A binder for this site on a DUF559 domain-containing protein has to cover exposed nonpolar side chains while accommodating the charges around them. The target's helices present methionine, isoleucine and leucine among lysines and glutamates, so shielding one group from water risks stripping water from a charged neighbour.

The target sequence is: MTTFKEDQRRNSQPVARSRVPPKFKKPVSKGEQMLCSQLDIMKIGYEQEFRFNPDRRWKADFRIEGYQILVEVEGGAFCNGRHTRGQGYTDDCEKYSTAAAMGWTVIRGTTNQVKEGLVLKWIELAMERAKVA

The starting design, an 85-residue minibinder with two helices, is: VPEADRKDGLGLTPKERKAERREMKRKIMRKAKAAYRKYKRNLEELIREIKESGRPPSPEEQEELMALIQFLEMATELMAMLAED

Folding the sequences together gives this model.
Amino acid sequence: MTTFKEDQRRNSQPVARSRVPPKFKKPVSKGEQMLCSQLDIMKIGYEQEFRFNPDRRWKADFRIEGYQILVEVEGGAFCNGRHTRGQGYTDDCEKYSTAAAMGWTVIRGTTNQVKEGLVLKWIELAMERAKVA
Amino acid sequence: VPEADRKDGLGLTPKERKAERREMKRKIMRKAKAAYRKYKRNLEELIREIKESGRPPSPEEQEELMALIQFLEMATELMAMLAED
């Protein structure tokens, strides 16, 4: 009796955490917002700004919950010019190749590909391949 | 092999890839519409229950109202974007 009430109080008590909704943590692009909406509608769980390497500050836009799947939505005009220079491109190669070598499935798409549902299709295919066993 | 018959990395011709994109958008739209109808009904029922109680919504009811409203707004925005060609 006491244990049940105490467990509910502990589990139901407000926790000291940010009052900002999680999906507003870093809505930096239309493509990312659009993918969030698609994943929410499809009831696919995800984490945003996921750190996949303990030794580097790299973050993936999304990690699909329960899967070794990272998703990057390539920015539009805000990132365009800088990622066509050699250093920015080289840094991205290192980031994504490292994730792949660590066993992550890395899905990258543009905002248009998110809008067309292609990124979601790739996510679903990767999830289905992980379930075949 | 004609260019219209060349397959991409997923084994799809250009015509098949275009059809796949349309199918994915239709699937997302169908799911969004179904979710919208369900949670719109849930919101209306919750509002009715609060009105019939004659009291202000409890903290739990306030959280449920907020979550339902936010979801419906998101679903509306998504459906609007999917309707764009």

All structures and outcomes described here are computed predictions, and none has been checked by experiment. Each design is compared with the template, meaning the best design up to that point.

## Arginine at 28

I28R is predicted to diminish binding greatly. The template's I28, on the first helix, rests against target Q38 and L120, whereas the arginine design cannot be placed reliably. A long, charged side chain probably suits this partly nonpolar spot poorly, and I28 stays.

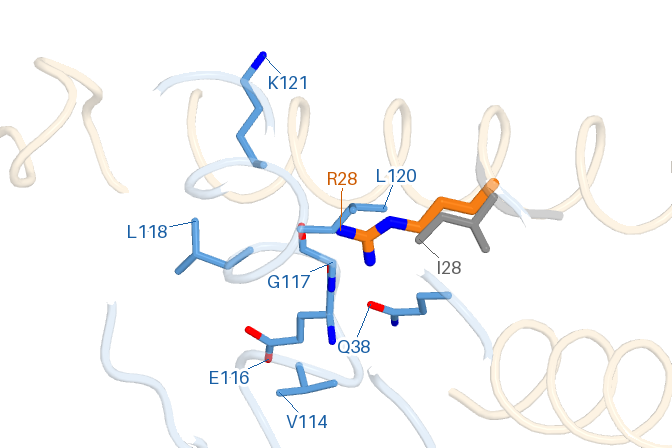
I28R laid onto the template's pose, with the old side chain gray, the new one orange, and target residues including Q38 and L120 blue. In every panel, a dashed line is a polar contact in that particular model; a bond that most other predictions lack is treated as absent in the text.

## Isoleucine at 81

M81I leaves predicted affinity about the same. Either side chain lies against target M34 from the second helix, and isoleucine also reaches target K115. The added contact brings no evident benefit, so the template keeps M81.

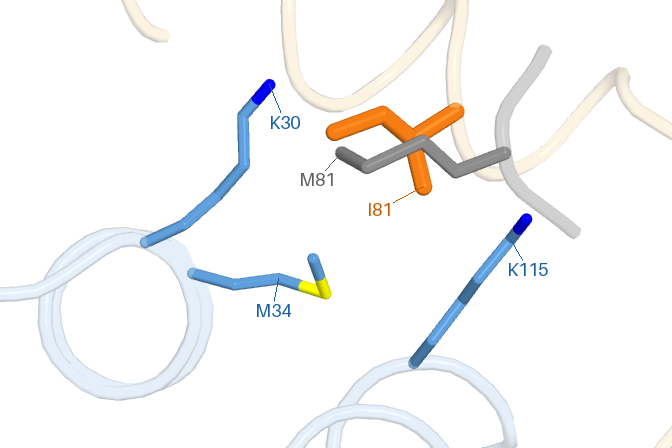
M81I beside target K30, M34 and K115.

## Leucine at 74

With M74L, predicted affinity is much lower. Binder M74, on the second helix, covers target S37 and I41, but the leucine design has no well-defined position on the target. The contacts do not explain so large a penalty for a conservative change, which is set aside.

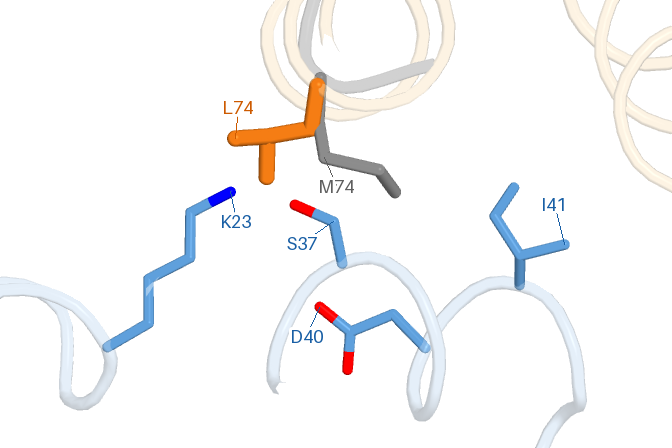
M74L laid onto the template's pose, near target S37, D40 and I41.

## Methionine at 27

K27M is expected to hurt binding. Binder K27 leans on target M42 and forms a salt bridge with target E124. Methionine offers a similar nonpolar stem without the charge, and the modelled complex becomes uncertain. Loss of the ion pair is a plausible cause, and K27 stays.

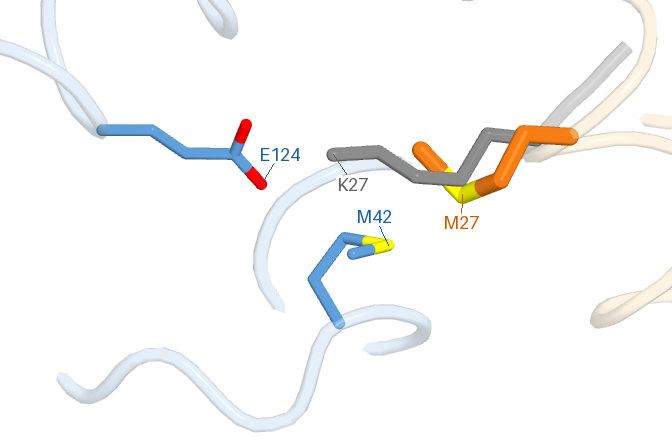
K27M laid onto the template's pose, beside target M42 and E124.

## Valine at 21

R21V is predicted to boost binding. On the first helix, R21 touches target E116 and pairs with its charge. Valine gives up the salt bridge but still touches E116 and also meets target L118. Compact nonpolar contact seems to be worth more here than an ion pair that competes with water. This design becomes the template.

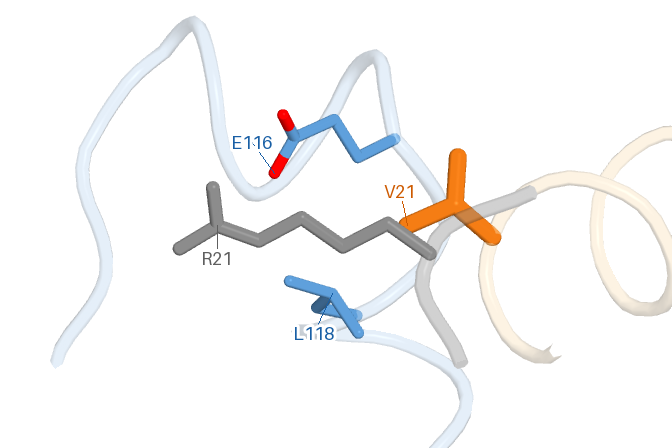
R21V beside target E116 and L118.

## Positions 27, 74 and 78

K27I + M74Y + L78W is predicted to be very harmful. The binder shifts, and its I27 meets target I41 in place of M42 and E124. Binder positions 74 and 78 both leave target S37 and I41: Y74 lies against target F24 and P27 and hydrogen-bonds to Q33, while W78 meets target K30, Q33 and M34. The contact between binder V21 and target L118 also disappears. The large rings may force this rearrangement, but the changes cannot be judged separately, and none is kept.

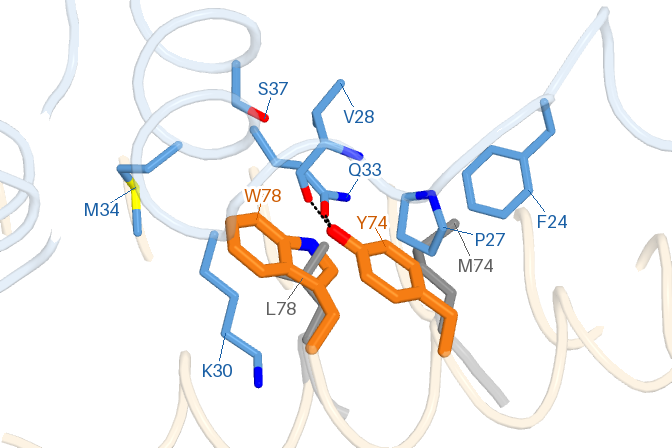
M74Y + L78W near target F24, P27, K30, Q33 and M34, with the old binder laid onto the new pose.

## Positions 21, 27 and 34

Predicted binding is reduced by V21R + K27R + A34E. Binder R27 preserves the contacts with target M42 and E124, and binder position 34 has no steady partner before or after. The restored R21 touches target E116 but misses L118, making it the likeliest cause given the earlier result for R21V alone. The template stands.

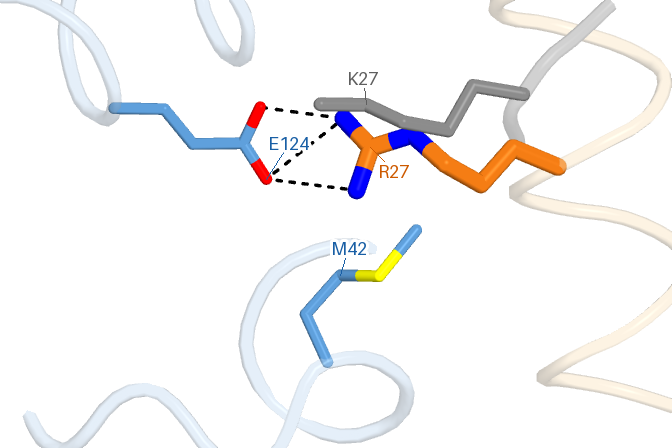
K27R beside target M42 and E124.

## Glutamate at 38

With K38E, predicted affinity is higher. Binder K38, on the first helix, holds a positive charge close to target K43, and glutamate turns that encounter into a salt bridge. The gain probably reflects both the repulsion removed and the attraction added. E38 joins V21 in the template.

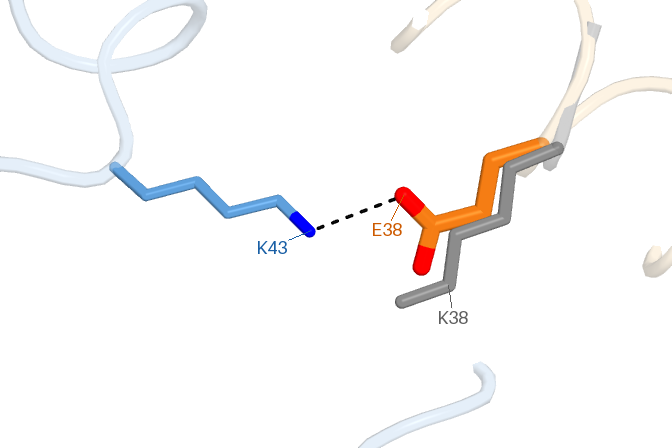
K38E beside target K43, with the old binder laid onto the new pose.

## Positions 28, 42 and 49

I28K + N42S + E49Q is expected to hurt binding severely. In the template, I28 meets target Q38 and L120, N42 hydrogen-bonds to the backbone of target R19, and E49 pairs with that arginine's charge. No dependable complex emerges for the new design. A charge at 28 recalls I28R, though disturbed contacts with R19 could also contribute. All three changes are dropped.

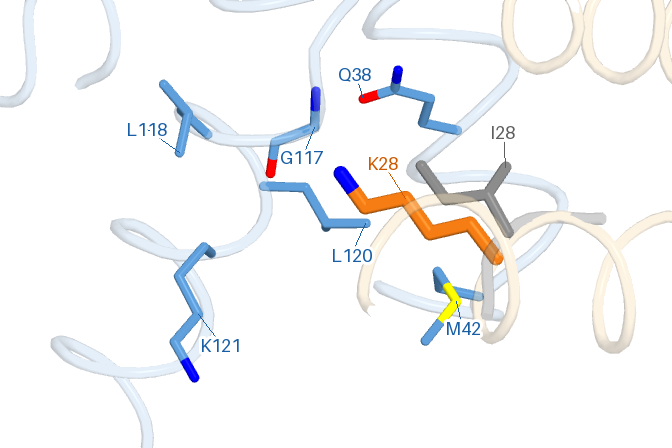
I28K laid onto the template's pose, near target Q38, M42 and L120.

## Serine at 78

L78S is predicted to be harmless. Binder L78 sits against target S37 and I41, which the small, polar serine only grazes. Leucine's packing therefore appears to contribute little, but with no gain from serine the template keeps L78.

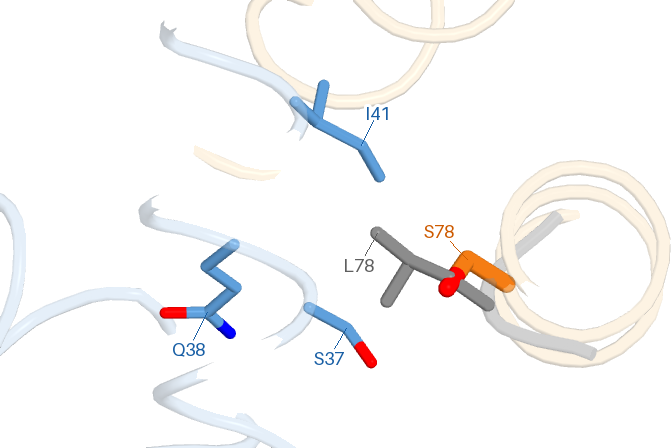
L78S beside target S37, Q38 and I41.

## Lysine at 48

Predicted binding is essentially unchanged by R48K. This first-helix position keeps its positive charge and has no lasting target contact in either form. Elsewhere, binder L78 loses touch with target I41 at no apparent cost. R48 stays.

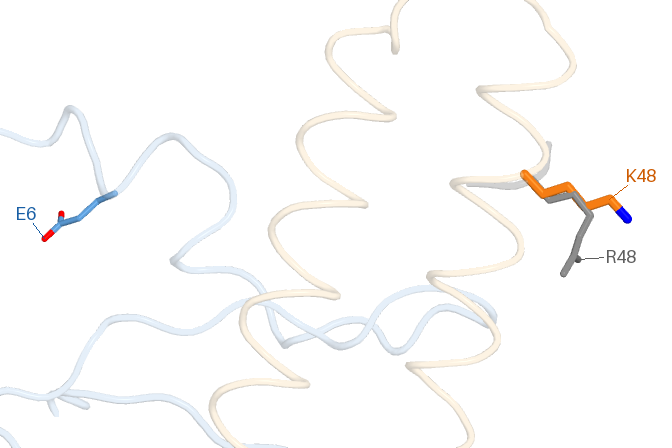
R48K shown with target E6.

## Aspartate at 61

E61D is expected neither to help nor to hurt. Binder E61, on the second helix, only brushes target R10, and the shorter aspartate has no steady partner. So marginal a contact is presumably cheap to lose. The template keeps E61.

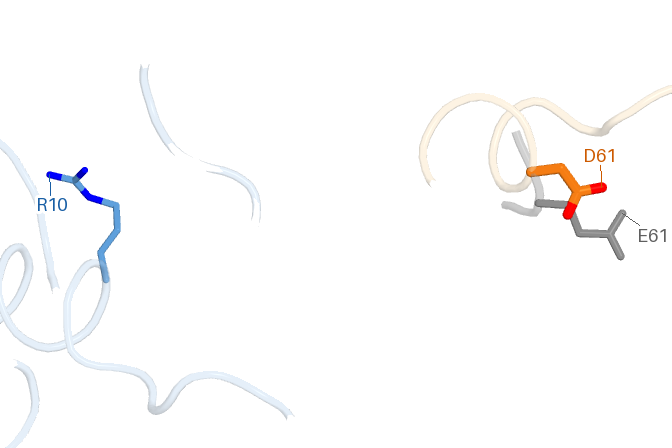
E61D shown with target R10.

## Tryptophan at 78

L78W is predicted to diminish binding sharply. Leucine fits against target S37 and I41, but with tryptophan the binder's placement becomes uncertain. Since serine is tolerated here, excess bulk is a likelier explanation than the loss of leucine's contacts. The change is not kept.

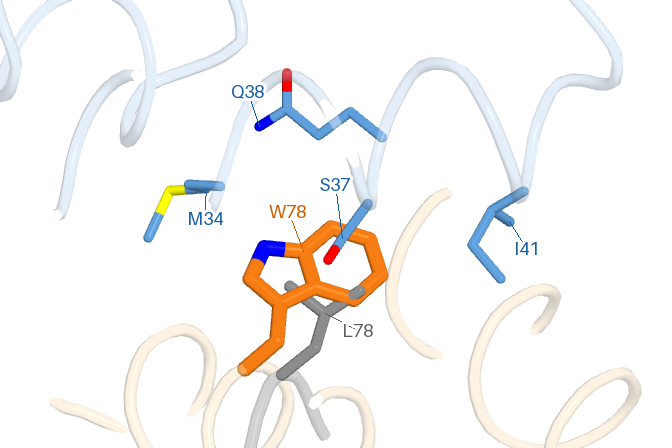
L78W shown with target M34, S37, Q38 and I41.

## Aspartate at 81

With M81D, predicted affinity stays roughly level. Aspartate gives up the contact that binder M81 makes with target M34. Together with M81I, this suggests a permissive position near the end of the helix. M81 remains.

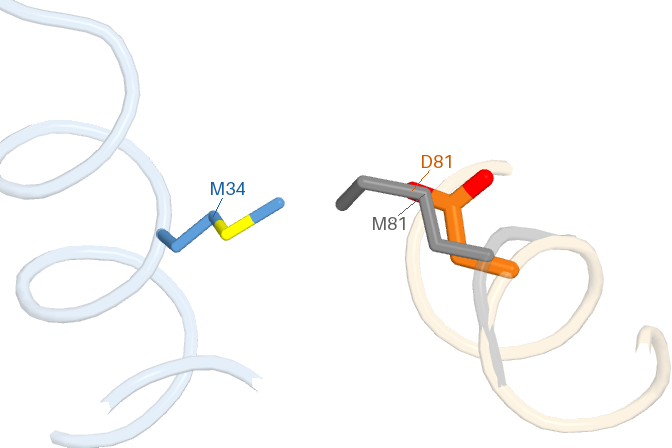
M81D shown with target M34.

## Phenylalanine at 28

Predicted binding is greatly reduced by I28F. The ring keeps isoleucine's contacts with target Q38 and L120 and adds I41 and M42. However, binder V21 loses target E116 and L118, and binder M24 loses target L120. The larger side chain may prop this stretch of helix away from the target, and new contacts on the second helix do not appear to compensate. I28 stays.

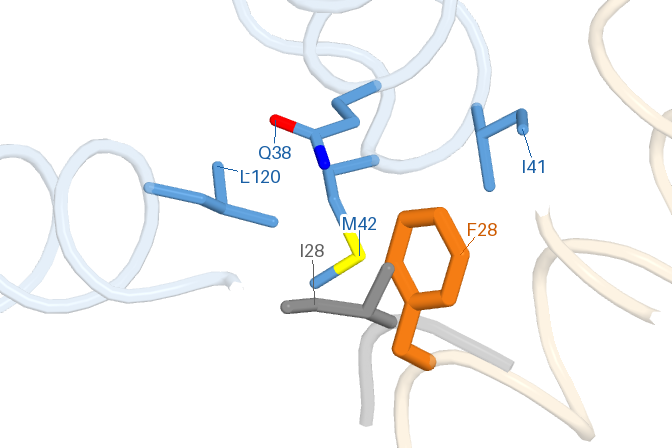
I28F among target Q38, I41, M42 and L120, with the old binder laid onto the new pose.

## Positions 17, 31 and 74

For R17F + K31Q + M74Y, predicted affinity is far lower. Binder F17 settles on target L118, which arginine only skims, and binder Q31 reaches target I41 as well as M42. Binder Y74 keeps target F24 but leaves S37 and I41. Binder V21 also parts from target E116, and the bridge from binder E38 to target K43 breaks. Both designs containing Y74 fare badly, which casts suspicion on it without isolating it. None of these changes is kept.

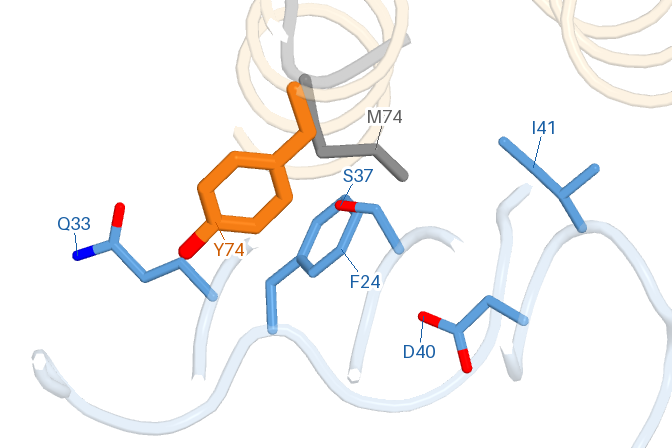
M74Y near target F24, S37 and I41.

## Positions 32, 71 and 74

A32G + F71Y + M74N is predicted to be helpful. The binder shifts, and all three positions touch less of the target. G32 only grazes target I41, where alanine rests against it; Y71 keeps target D40 but leaves P21 and I41; and N74 leaves target F24 and I41 and merely brushes S37. Binder Y39 and N42 lose contacts with the target loop around R19, while binder K31 gains target I41. Smaller residues at 32 and 74 may let the helices settle more comfortably, but the contacts do not clearly explain the gain. The three changes enter the template together, with no one of them credited.

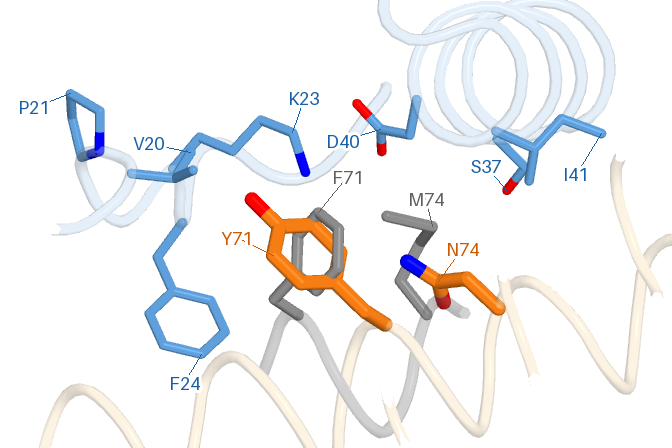
F71Y + M74N near target P21, F24, S37, D40 and I41.

## Arginine at 23

E23R leaves predicted binding about where it is. Binder E23 has no steady target partner, whereas arginine approaches the like charge of target K121, which binder L10 now also touches. Water may screen the repulsion. The template keeps E23.

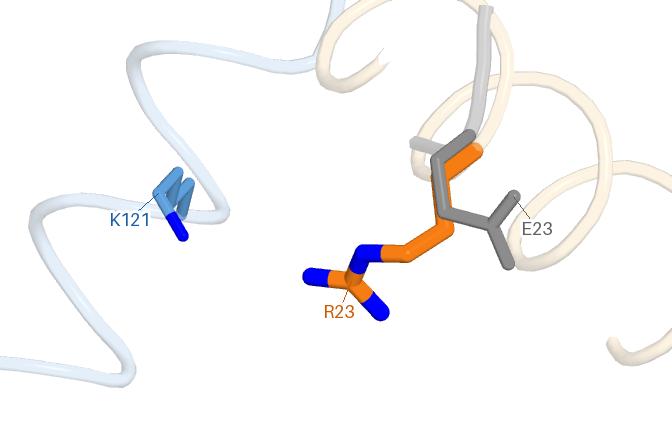
E23R beside target K121.

## The resulting design

The best design of the series carries R21V + A32G + K38E + F71Y + M74N. Its predicted affinity is much higher than that of the starting design, and its interface is modelled with confidence.

Its sequence is: VPEADRKDGLGLTPKERKAEVREMKRKIMRKGKAAYREYKRNLEELIREIKESGRPPSPEEQEELMALIQYLENATELMAMLAED

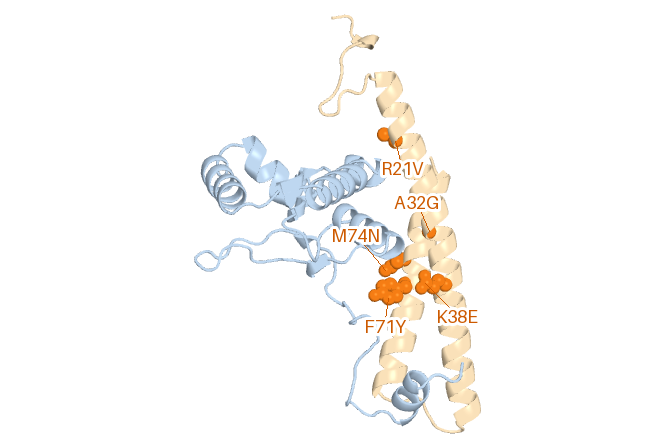
The whole final complex, with the target pale blue, the binder pale orange, and side chains that differ from the start as orange spheres.

## What this target asks of a binder

The predictions favor a compact nonpolar strip on the binder's first helix: valine at 21 against target E116 and L118, and isoleucine at 28 against target Q38 and L120. Binder M24 lies between them, although it is never varied. Beside this strip they favor complementary charges, with a positive side chain at 27 for target E124 and a negative one at 38 for target K43. Binder G32, Y71 and N74 are favored as a set.

The predictions argue against a positive charge or an aromatic ring at binder position 28, methionine at 27, tryptophan at 78, and leucine or possibly tyrosine at 74. Binder positions 23, 48, 61 and 81 tolerate the changes tried, and 78 accepts a smaller residue. Across the series, predicted affinity seems to depend more on suitable size and charge than on how much of the target a side chain touches.